A histidine sits between a methionine and a proline in a surface loop of the target, a bacterial catechol 2,3-dioxygenase. That loop and a neighbouring helix, which mixes charged and nonpolar side chains, form most of the site for an antibody Fv. Every structure and binding effect described here is computed, and nothing has been measured.

Target sequence: MSANVRYIVANVDDAIAFYSRTLGFNVDMHPAPGFAALSKGDLKLYLNQPGAGGAGQTMPDGAVPSPGGWNRIQLQVDDLERMVAKLKRENASFRNDIVQGQGGKQILLQDPSGNLIELFEPAR

Starting Fv: VH: EVQLVQSGAEVKKPGASVKVSCKASGYNILNWAIHWVRQAPGQGLEWIGGISPFLGTAIYRRKFQGRVTMTADTSTSTVYMELSSLRSEDTAVYYCARDNIWYLEYWGQGTLVTVSS VL: DVQVTQSPSSLSASVGDRVTITCRSSQSLRLGNNIYSLSWYLHKPGKAPQLLIYEASNRASGVPDRFSGSGSGTDFTLTISSLQPEDFATYYCMQTLKNLYTFGQGTKVEIK

Predicted starting complex, target first:
């Protein structure tokens, strides 16, 4: 059994621009406007627009898949403060400030649709 | 290495149909869309449409709607474009090209279609 | 539909000349994060078109550094800093917006 992560995004092209250009993901598949498959290291990230493919379909109760929520992918970084400063110069959006814990430092980065990415620097 | 290899030149009469093939190698055709572009003598490049082999669906430029059909055979890694009700102004070199997000990176060698009485 | 207009339609130049070609879109080609869905192609008789520039300013692999792209929004420029004999060709810009692809009408570059 293998696992992949799927994010619902408002616009796949905008998300590709963010994940590939800002976060260094590779685009492995873009077979249709409403879907892309990206990777970074061993992480596979699938992007779907609402209404696109099975993953974007409306629920039986009428709810439409949408971006957001608190679940997120975690990207490990070597120097969180440097990474955050770089991303702020690129006008990236953050949900909070750097938080220090016993396991390391973290911050919540937002993609163009408001999905969360956790940037994490492990403690030494 | 990504390569797109097209079928050979065709000579057709007005009113007939032509079907041009584009065989892809060096990648999985389910992963990227294929587009068709033509150039008539003395004219510029003209986008005809594109197909997603993954979905089996195509989008056509409005000018060609109703006369063009694009299909894919994933078992042979081949995409086809069929243009019907041919006119003399359809004489052109027809290219297939692979979509790489917002640009066309890999191109077939071209197929000359000549429509004459 | 998005209109794309190139200028000039043709030009004559000598080896070593600086050549500038412009492309105007009727709508902004800006994607998120200042990415532009505008690309440039070189086309020689008897050969397939060749990608030169993608996302307005990025040179494709293997393309000599004398080719550069610039611009934003609706106005884009391809520059050849020092024209070489092999650069005699027709050049096209292409846009994609909402999965529709539109080429400019082309600019033929002839050697004087």
């Amino acid at each position: 059994m293998s696992a992949n992560v799927r994010y619902i995004v408002a616009n796949v092209d905008d998300a590709i621009a963010f994940y590939s250009r800002t976060l260094g993901f590779n685009v492995d598949m873009h077979p249709a406007p409403g879907f892309a498959a990206l990777s970074k290291g061993d992480l596979k990230l699938y992007l779907n627009q609402p209404g696109a493919g099975g993953a974007g379909q409306t629920m039986p109760d009428g709810a439409v898949p949408s971006p957001g929520g608190w679940n997120r992918i975690q990207l490990q970084v070597d120097d969180l403060e440097r990474m955050v400063a770089k991303l702020k110069r690129e006008n990236a959006s953050f949900r909070n400030d750097i938080v220090q814990g016993q396991g390391g430092k973290q911050i919540l980065l937002q993609d163009p649709s408001g999905n969360l990415i956790e940037l994490f620097e492990p403690a030494r | 290495e990504v390569q797109l290899v097209q079928s050979g030149a065709e000579v057709k009469k007005p009113g007939a149909s032509v079907k041009v093939s584009c065989k892809a190698s060096g990648y999985n055709i389910l992963n990227w869309a294929i587009h068709w572009v033509r150039q008539a003598p003395g004219q510029g490049l003209e986008w005809i449409g594109g197909i997603s082999p993954f979905l089996g669906t195509a989008i056509y430029r409005r000018k060609f709607q109703g006369r063009v059909t694009m299909t894919a055979d994933t078992s042979t890694s081949t995409v086809y474009m069929e243009l019907s009700s041919l006119r003399s102004e359809d004489t052109a070199v027809y290219y297939c090209a692979r979509d790489n997000i917002w640009y066309l990176e890999y191109w077939g060698q071209g197929t000359l279609v000549t429509v004459s009485s | 539909d998005v209109q794309v207009t190139q200028s000039p339609s043709s030009l004559s130049a000598s080896v070593g000349d600086r050549v500038t070609i412009t492309c105007r879109s009727s709508q902004s080609l800006r994607l998120g994060n200042n990415i532009y869905s505008l690309s440039w192609y070189l086309h020689k008789p008897g050969k397939a078109p060749q990608l030169l520039i993608y996302e307005a300013s990025n040179r494709a692999s293997g393309v000599p550094d004398r080719f550069s792209g610039s611009g934003s929004g609706t106005d884009f420029t391809l520059t050849i800093s020092s024209l070489q004999p092999e650069d005699f060709a027709t050049y096209y810009c292409m846009q994609t917006l909402k999965n529709l692809y539109t080429f400019g009408q082309g600019t033929k570059v002839e050697i004087k």

HC and LC mark the binder's heavy and light chains, each numbered sequentially rather than by an antibody scheme. Each design is compared with the parent, the best design so far.

Tighter or looser binding after HC Trp102Tyr?

Result: Looser, by prediction, so the parent stays. In CDR-H3, the tryptophan hydrogen-bonds to target Asp13 and lies against Asp13, Ile16 and Ala17 of the target helix. The tyrosine cannot be placed reliably, so we can only suppose that its smaller ring covers this patch less well.

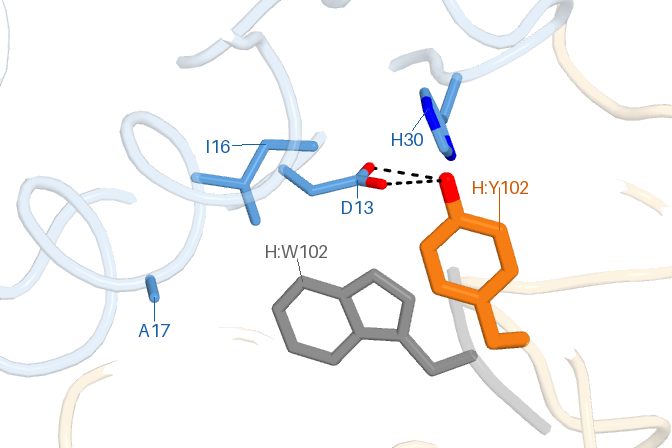
HC Trp102Tyr, with the old side chain in gray, the new one in orange, and target Asp13, Ile16, Ala17 and His30 in blue. Throughout, dashed lines are the polar contacts of just the one model drawn; a bond that most other predictions lack is treated as absent in the text.

Is HC Asn31Lys worth making?

Result: Probably, yes. A gain in binding is predicted, and this design becomes the parent. Both residues, in CDR-H1, rest on target Met29 and share a backbone-to-backbone hydrogen bond with target His30. Nearby, HC Phe54 gains contact with target Met29, while HC Trp32 loses target Asp28. Lysine's positive charge may suit that aspartate, though no salt bridge appears.

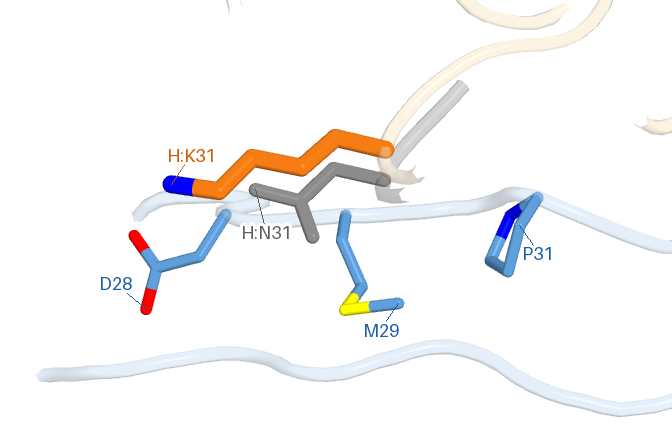
HC Asn31Lys beside target Asp28, Met29 and Pro31.

True or false: HC Leu30Tyr together with HC Ile101Pro strengthens binding?

Result: False; predicted binding gets far weaker, and both are dropped. In the parent, the CDR-H1 leucine only grazes target Met29 and Pro31, while the CDR-H3 isoleucine sits against target Ile16, Val27 and His30. Neither replacement has a dependable modelled position. Proline may distort its loop, or tyrosine may crowd its neighbours, but we cannot separate the two.

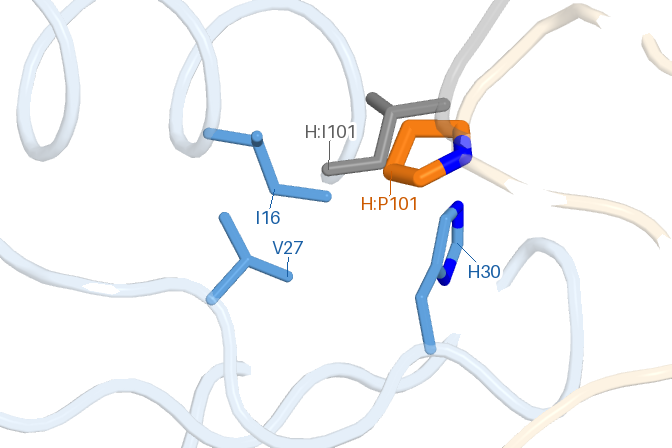
HC Ile101Pro with target Ile16, Val27 and His30.

Does HC Leu30Ala tighten binding or loosen it?

Result: It is predicted to loosen it, so leucine stays. Both side chains merely brush target Met29 and Pro31, and the contacts do not explain the loss. Perhaps leucine helps hold CDR-H1 in shape.

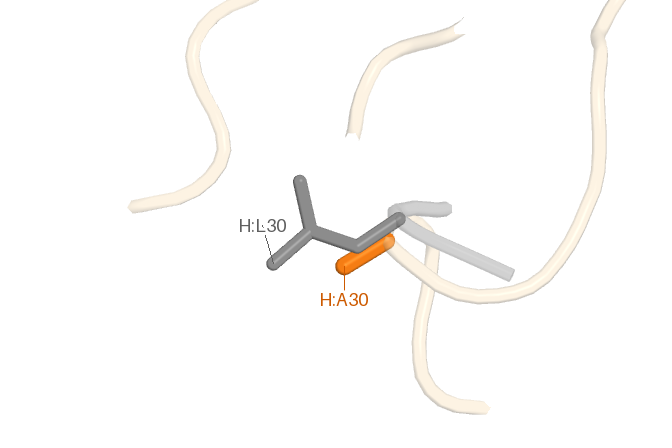
HC Leu30Ala, with no target residue close enough to be drawn.

Suppose we consider HC Leu55Gln. Is it worth it?

Result: Not for binding; little change is expected, and the parent stands. Glutamine meets target Ala32 from CDR-H2 just as leucine does, suggesting that this contact tolerates a polar side chain. HC Trp32 picks up target Asp28 and Met29, without evident benefit.

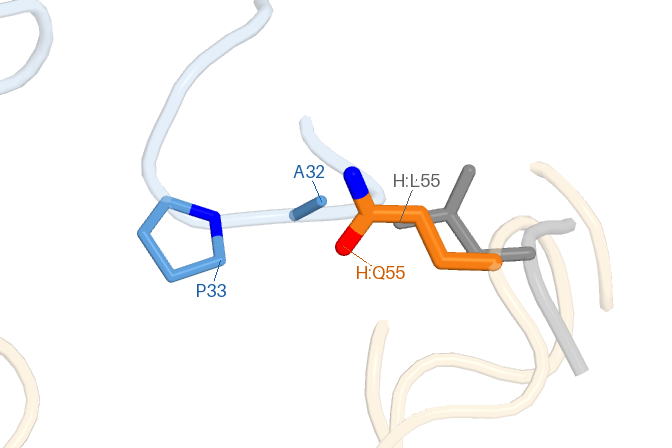
HC Leu55Gln next to target Ala32 and Pro33.

True or false: LC Gly32Tyr strengthens binding to the target?

Result: True, predicted binding improves, and we have a new parent. Glycine, in CDR-L1, offers only a backbone hydrogen bond to target Asp14. Tyrosine keeps it and settles against target Asp14, Ala17, Phe18 and Pro112. Elsewhere, HC Trp32 gains target Asp28 and Met29, and LC Asn33 gives up its hydrogen bond to target Thr22. The likely source of the gain is the ring covering a largely nonpolar patch that glycine leaves bare.

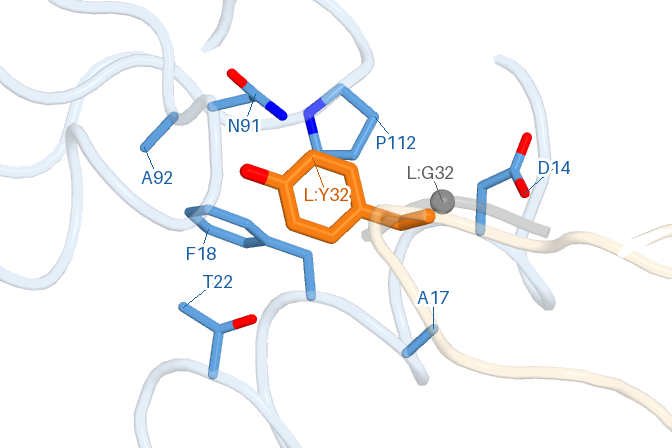
LC Gly32Tyr among target residues including Asp14, Ala17, Phe18 and Pro112.

On this new parent, is binding tighter or looser after HC Trp102Tyr?

Result: Looser, as computed, and tryptophan remains. Tyrosine still touches target Asp13 and Ile16 and hydrogen-bonds to the backbone of Asp13, but it misses Ala17. LC Leu31 now reaches that alanine and LC Asn33 bonds to the backbone of target Glu90, while LC Tyr32 loses its hydrogen bond to target Asp14. These shifts apparently cannot replace the broad indole ring.

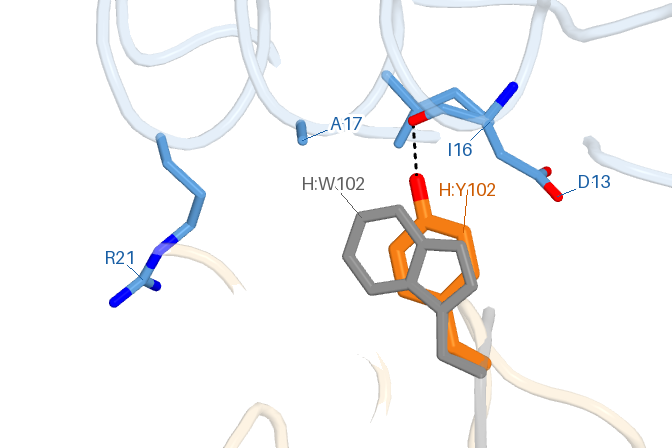
HC Trp102Tyr facing target Asp13, Ile16, Ala17 and Arg21.

Would HC Lys31Met with LC Tyr32Met be worth making?

Result: Probably not; binding is predicted to fall sharply, and neither is kept. HC Met31 preserves the contacts with target Met29 and His30 but has no charge. LC Met32 retains contact with target Asp14 and Pro112, yet loses Ala17, Phe18 and the backbone hydrogen bond. LC Asn33 regains its bond to target Thr22. Losing the ring is the more visible change, although either mutation may contribute.

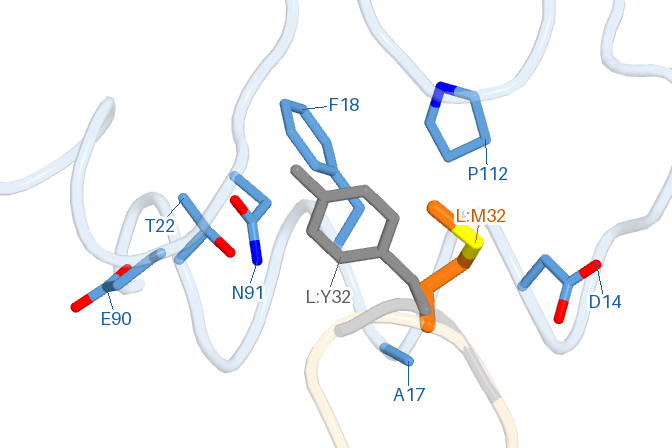
LC Tyr32Met near target residues including Asp14, Ala17, Phe18 and Pro112.

HC Leu55Phe strengthens binding: true or false?

Result: False; modelled binding is essentially unchanged, so leucine stays. Phenylalanine keeps the contact with target Ala32 and extends to target Phe35. An added contact need not help, and with leucine, glutamine and phenylalanine faring alike, this position looks permissive.

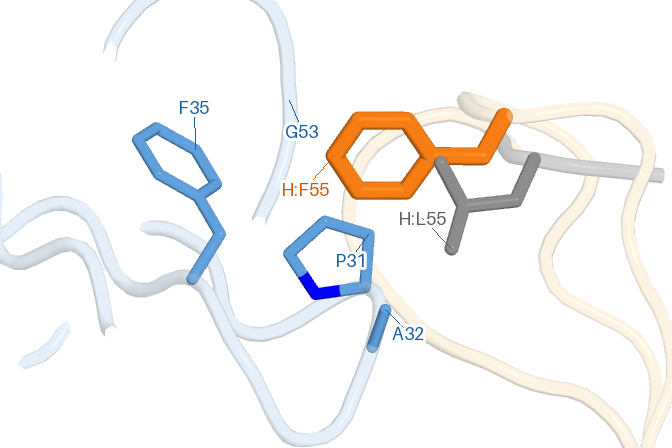
HC Leu55Phe with target Pro31, Ala32, Phe35 and Gly53.

Tighter or looser after HC Glu105Leu?

Result: Neither, really, according to the prediction, and the parent is unchanged. At this CDR-H3 position, neither residue makes lasting contact with the target, which probably explains why removing a charge matters so little.

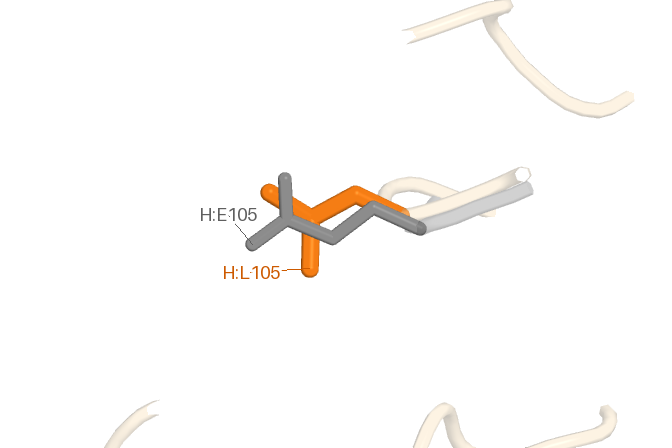
HC Glu105Leu, with no target residue near enough to show.

Is there anything to gain from LC Asn33Phe?

Result: Not in binding, which is expected to stay about level, so asparagine is retained. Both side chains lean on target Glu90 from CDR-L1. The neighbouring LC Tyr32 loses its backbone hydrogen bond to target Asp14, hinting that this bond matters less than the packing of the tyrosine ring.

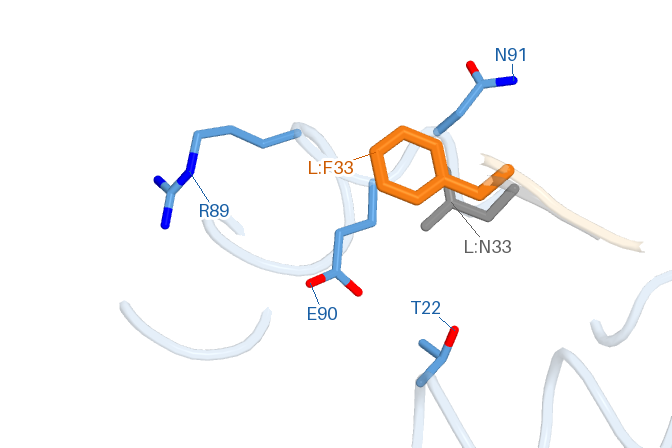
LC Asn33Phe beside target Thr22, Arg89, Glu90 and Asn91.

True or false: LC Tyr32Pro makes binding stronger?

Result: False; computed binding is much weaker, and tyrosine stays. Proline touches target Asp14 and Ala17 but reaches neither Phe18 nor Pro112. The hydrogen bond to Asp14 also goes, as expected for a residue with no backbone NH. Reduced coverage, perhaps with strain in CDR-L1, plausibly accounts for the drop.

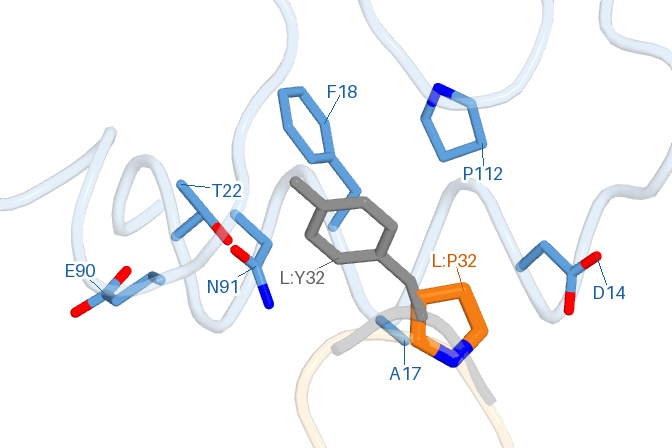
LC Tyr32Pro with target residues including Asp14, Ala17, Phe18 and Pro112.

Does HC Lys31Val leave binding tighter or looser?

Result: Looser, the prediction says, so we keep lysine. Valine maintains the packing on target Met29 and the backbone bond to target His30. However, HC Trp32 loses target Asp28 and Met29, while HC Ile59 gains target Pro33. The missing charge could be responsible, or the branched side chain could be nudging its neighbour.

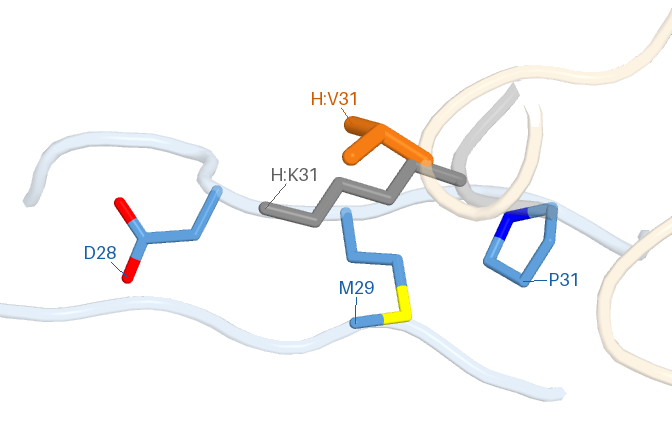
HC Lys31Val alongside target Asp28, Met29 and Pro31.

What about HC Ile101Thr with LC Asn99Ser: is the pair worth it?

Result: Probably, yes. Stronger binding is predicted, and both mutations enter the parent. The isoleucine lies against target Ile16 and Val27; threonine keeps Ile16, leaves Val27, and both touches and hydrogen-bonds to target His30. In CDR-L3, serine meets target Pro33 as asparagine does. Pairing a hydroxyl with the histidine is an attractive explanation, but neither mutation is tested alone, so the credit belongs to the pair.

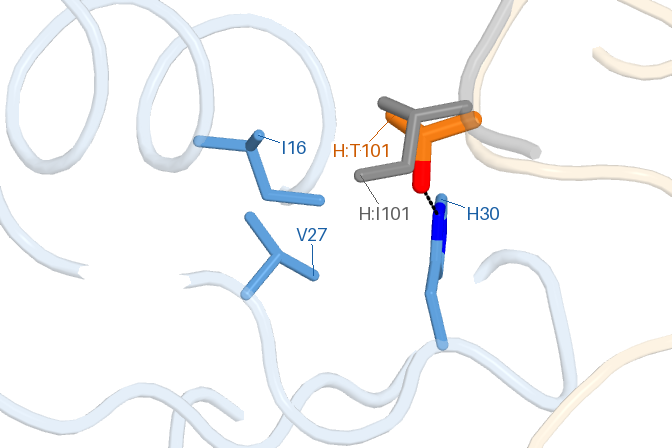
HC Ile101Thr with target Ile16, Val27 and His30.

True or false: LC Glu55Trp strengthens the hold on the target?

Result: False; binding is predicted to weaken, and glutamate stays. From CDR-L2 it forms a salt bridge with target Arg21, whereas tryptophan only skims target Ser20 and Arg21. LC Ser99 also loses target Pro33. Bulk seems a poor substitute for a matched charge here.

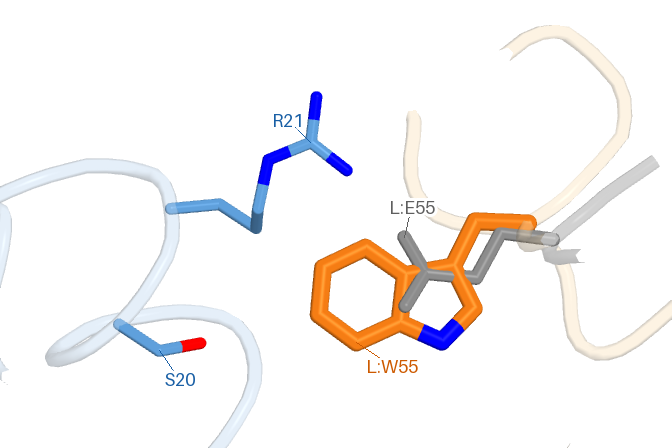
LC Glu55Trp near target Ser20 and Arg21.

Tighter or looser binding after HC Lys31Asn plus LC Ile35Tyr?

Result: Looser, as modelled, and neither is carried forward. Asparagine keeps the contacts with target Met29 and His30, though HC Trp32 loses Met29. The tyrosine, in CDR-L1, covers target Ala17 and Arg21 as isoleucine does and adds a hydrogen bond to the arginine's backbone. Undoing the earlier lysine mutation could explain the loss, so the tyrosine's own effect remains unknown.

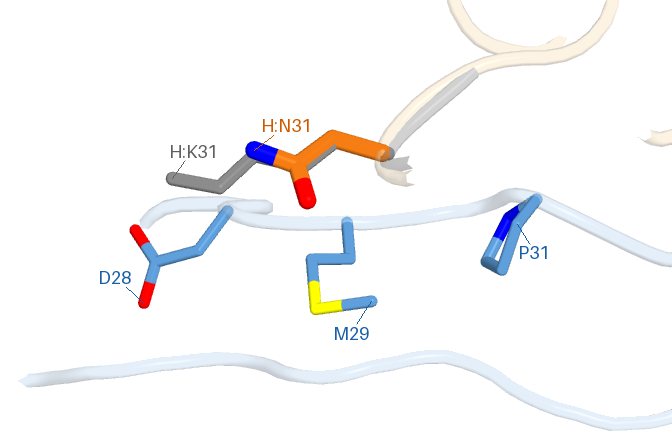
HC Lys31Asn next to target Asp28, Met29 and Pro31.

With threonine now beside it, is HC Trp102Tyr worth making?

Result: Probably not; a fall in binding is predicted, and the parent stands. Tyrosine merely rests on target Asp13, without tryptophan's hydrogen bond or its reach to target Ile16 and Ala17. LC Tyr32 also loses both its packing and its hydrogen bond with target Asp14. The larger ring appears to help seat the binder along this helix.

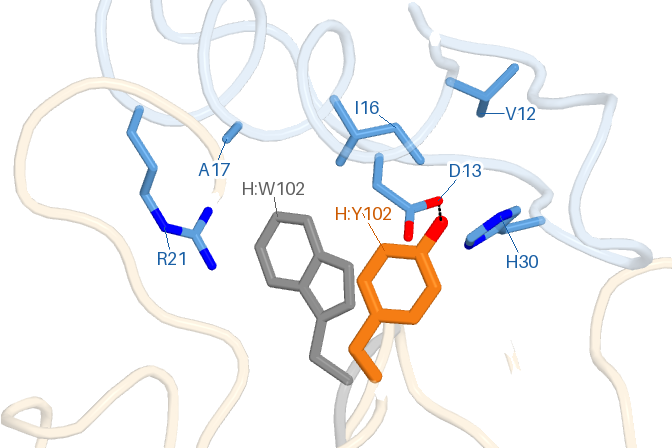
HC Trp102Tyr among target residues including Asp13, Ile16 and Ala17.

The best design overall carries HC Asn31Lys, HC Ile101Thr, LC Gly32Tyr and LC Asn99Ser. It is predicted to bind far better than the start, with moderate confidence in the modelled interface.

Final Fv: VH: EVQLVQSGAEVKKPGASVKVSCKASGYNILKWAIHWVRQAPGQGLEWIGGISPFLGTAIYRRKFQGRVTMTADTSTSTVYMELSSLRSEDTAVYYCARDNTWYLEYWGQGTLVTVSS VL: DVQVTQSPSSLSASVGDRVTITCRSSQSLRLYNNIYSLSWYLHKPGKAPQLLIYEASNRASGVPDRFSGSGSGTDFTLTISSLQPEDFATYYCMQTLKSLYTFGQGTKVEIK

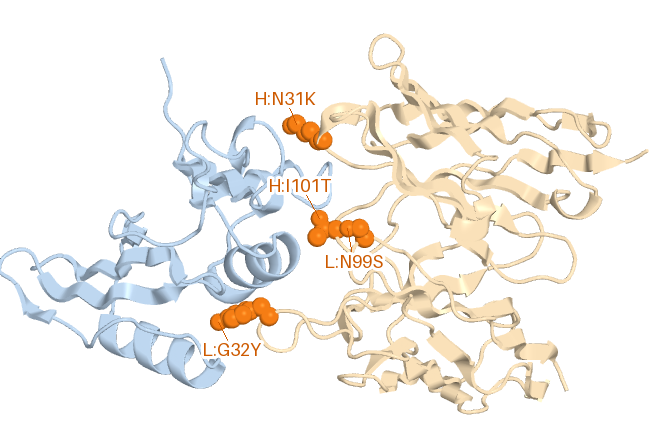
The whole final complex, with the target in pale blue, the binder in pale orange, and side chains that differ from the start as orange spheres.

So what does this target want from a binder? Along its helix, the predictions favor broad aromatic side chains: HC Trp102 across target Asp13, Ile16 and Ala17, and LC Tyr32 over target Asp14, Ala17, Phe18 and nearby Pro112. They also favor an acidic partner for target Arg21, supplied by LC Glu55, while LC Ile35 lies against the same arginine.

Around the histidine loop, they favor lysine at HC 31, where the backbone bonds to target His30, and the small hydroxyl residues HC Thr101 and LC Ser99 taken together. HC Trp32, Ser52 and Phe54 complete this side of the interface, although no design varies them. HC 55, HC 105 and LC 33 tolerate the replacements tried, with no predicted gain.

The predictions argue against shrinking HC Trp102 to tyrosine, replacing LC Tyr32 with proline, trading HC Lys31 for valine, or exchanging the salt bridge for bulk. They also favor keeping leucine at HC 30, even though it scarcely meets the target.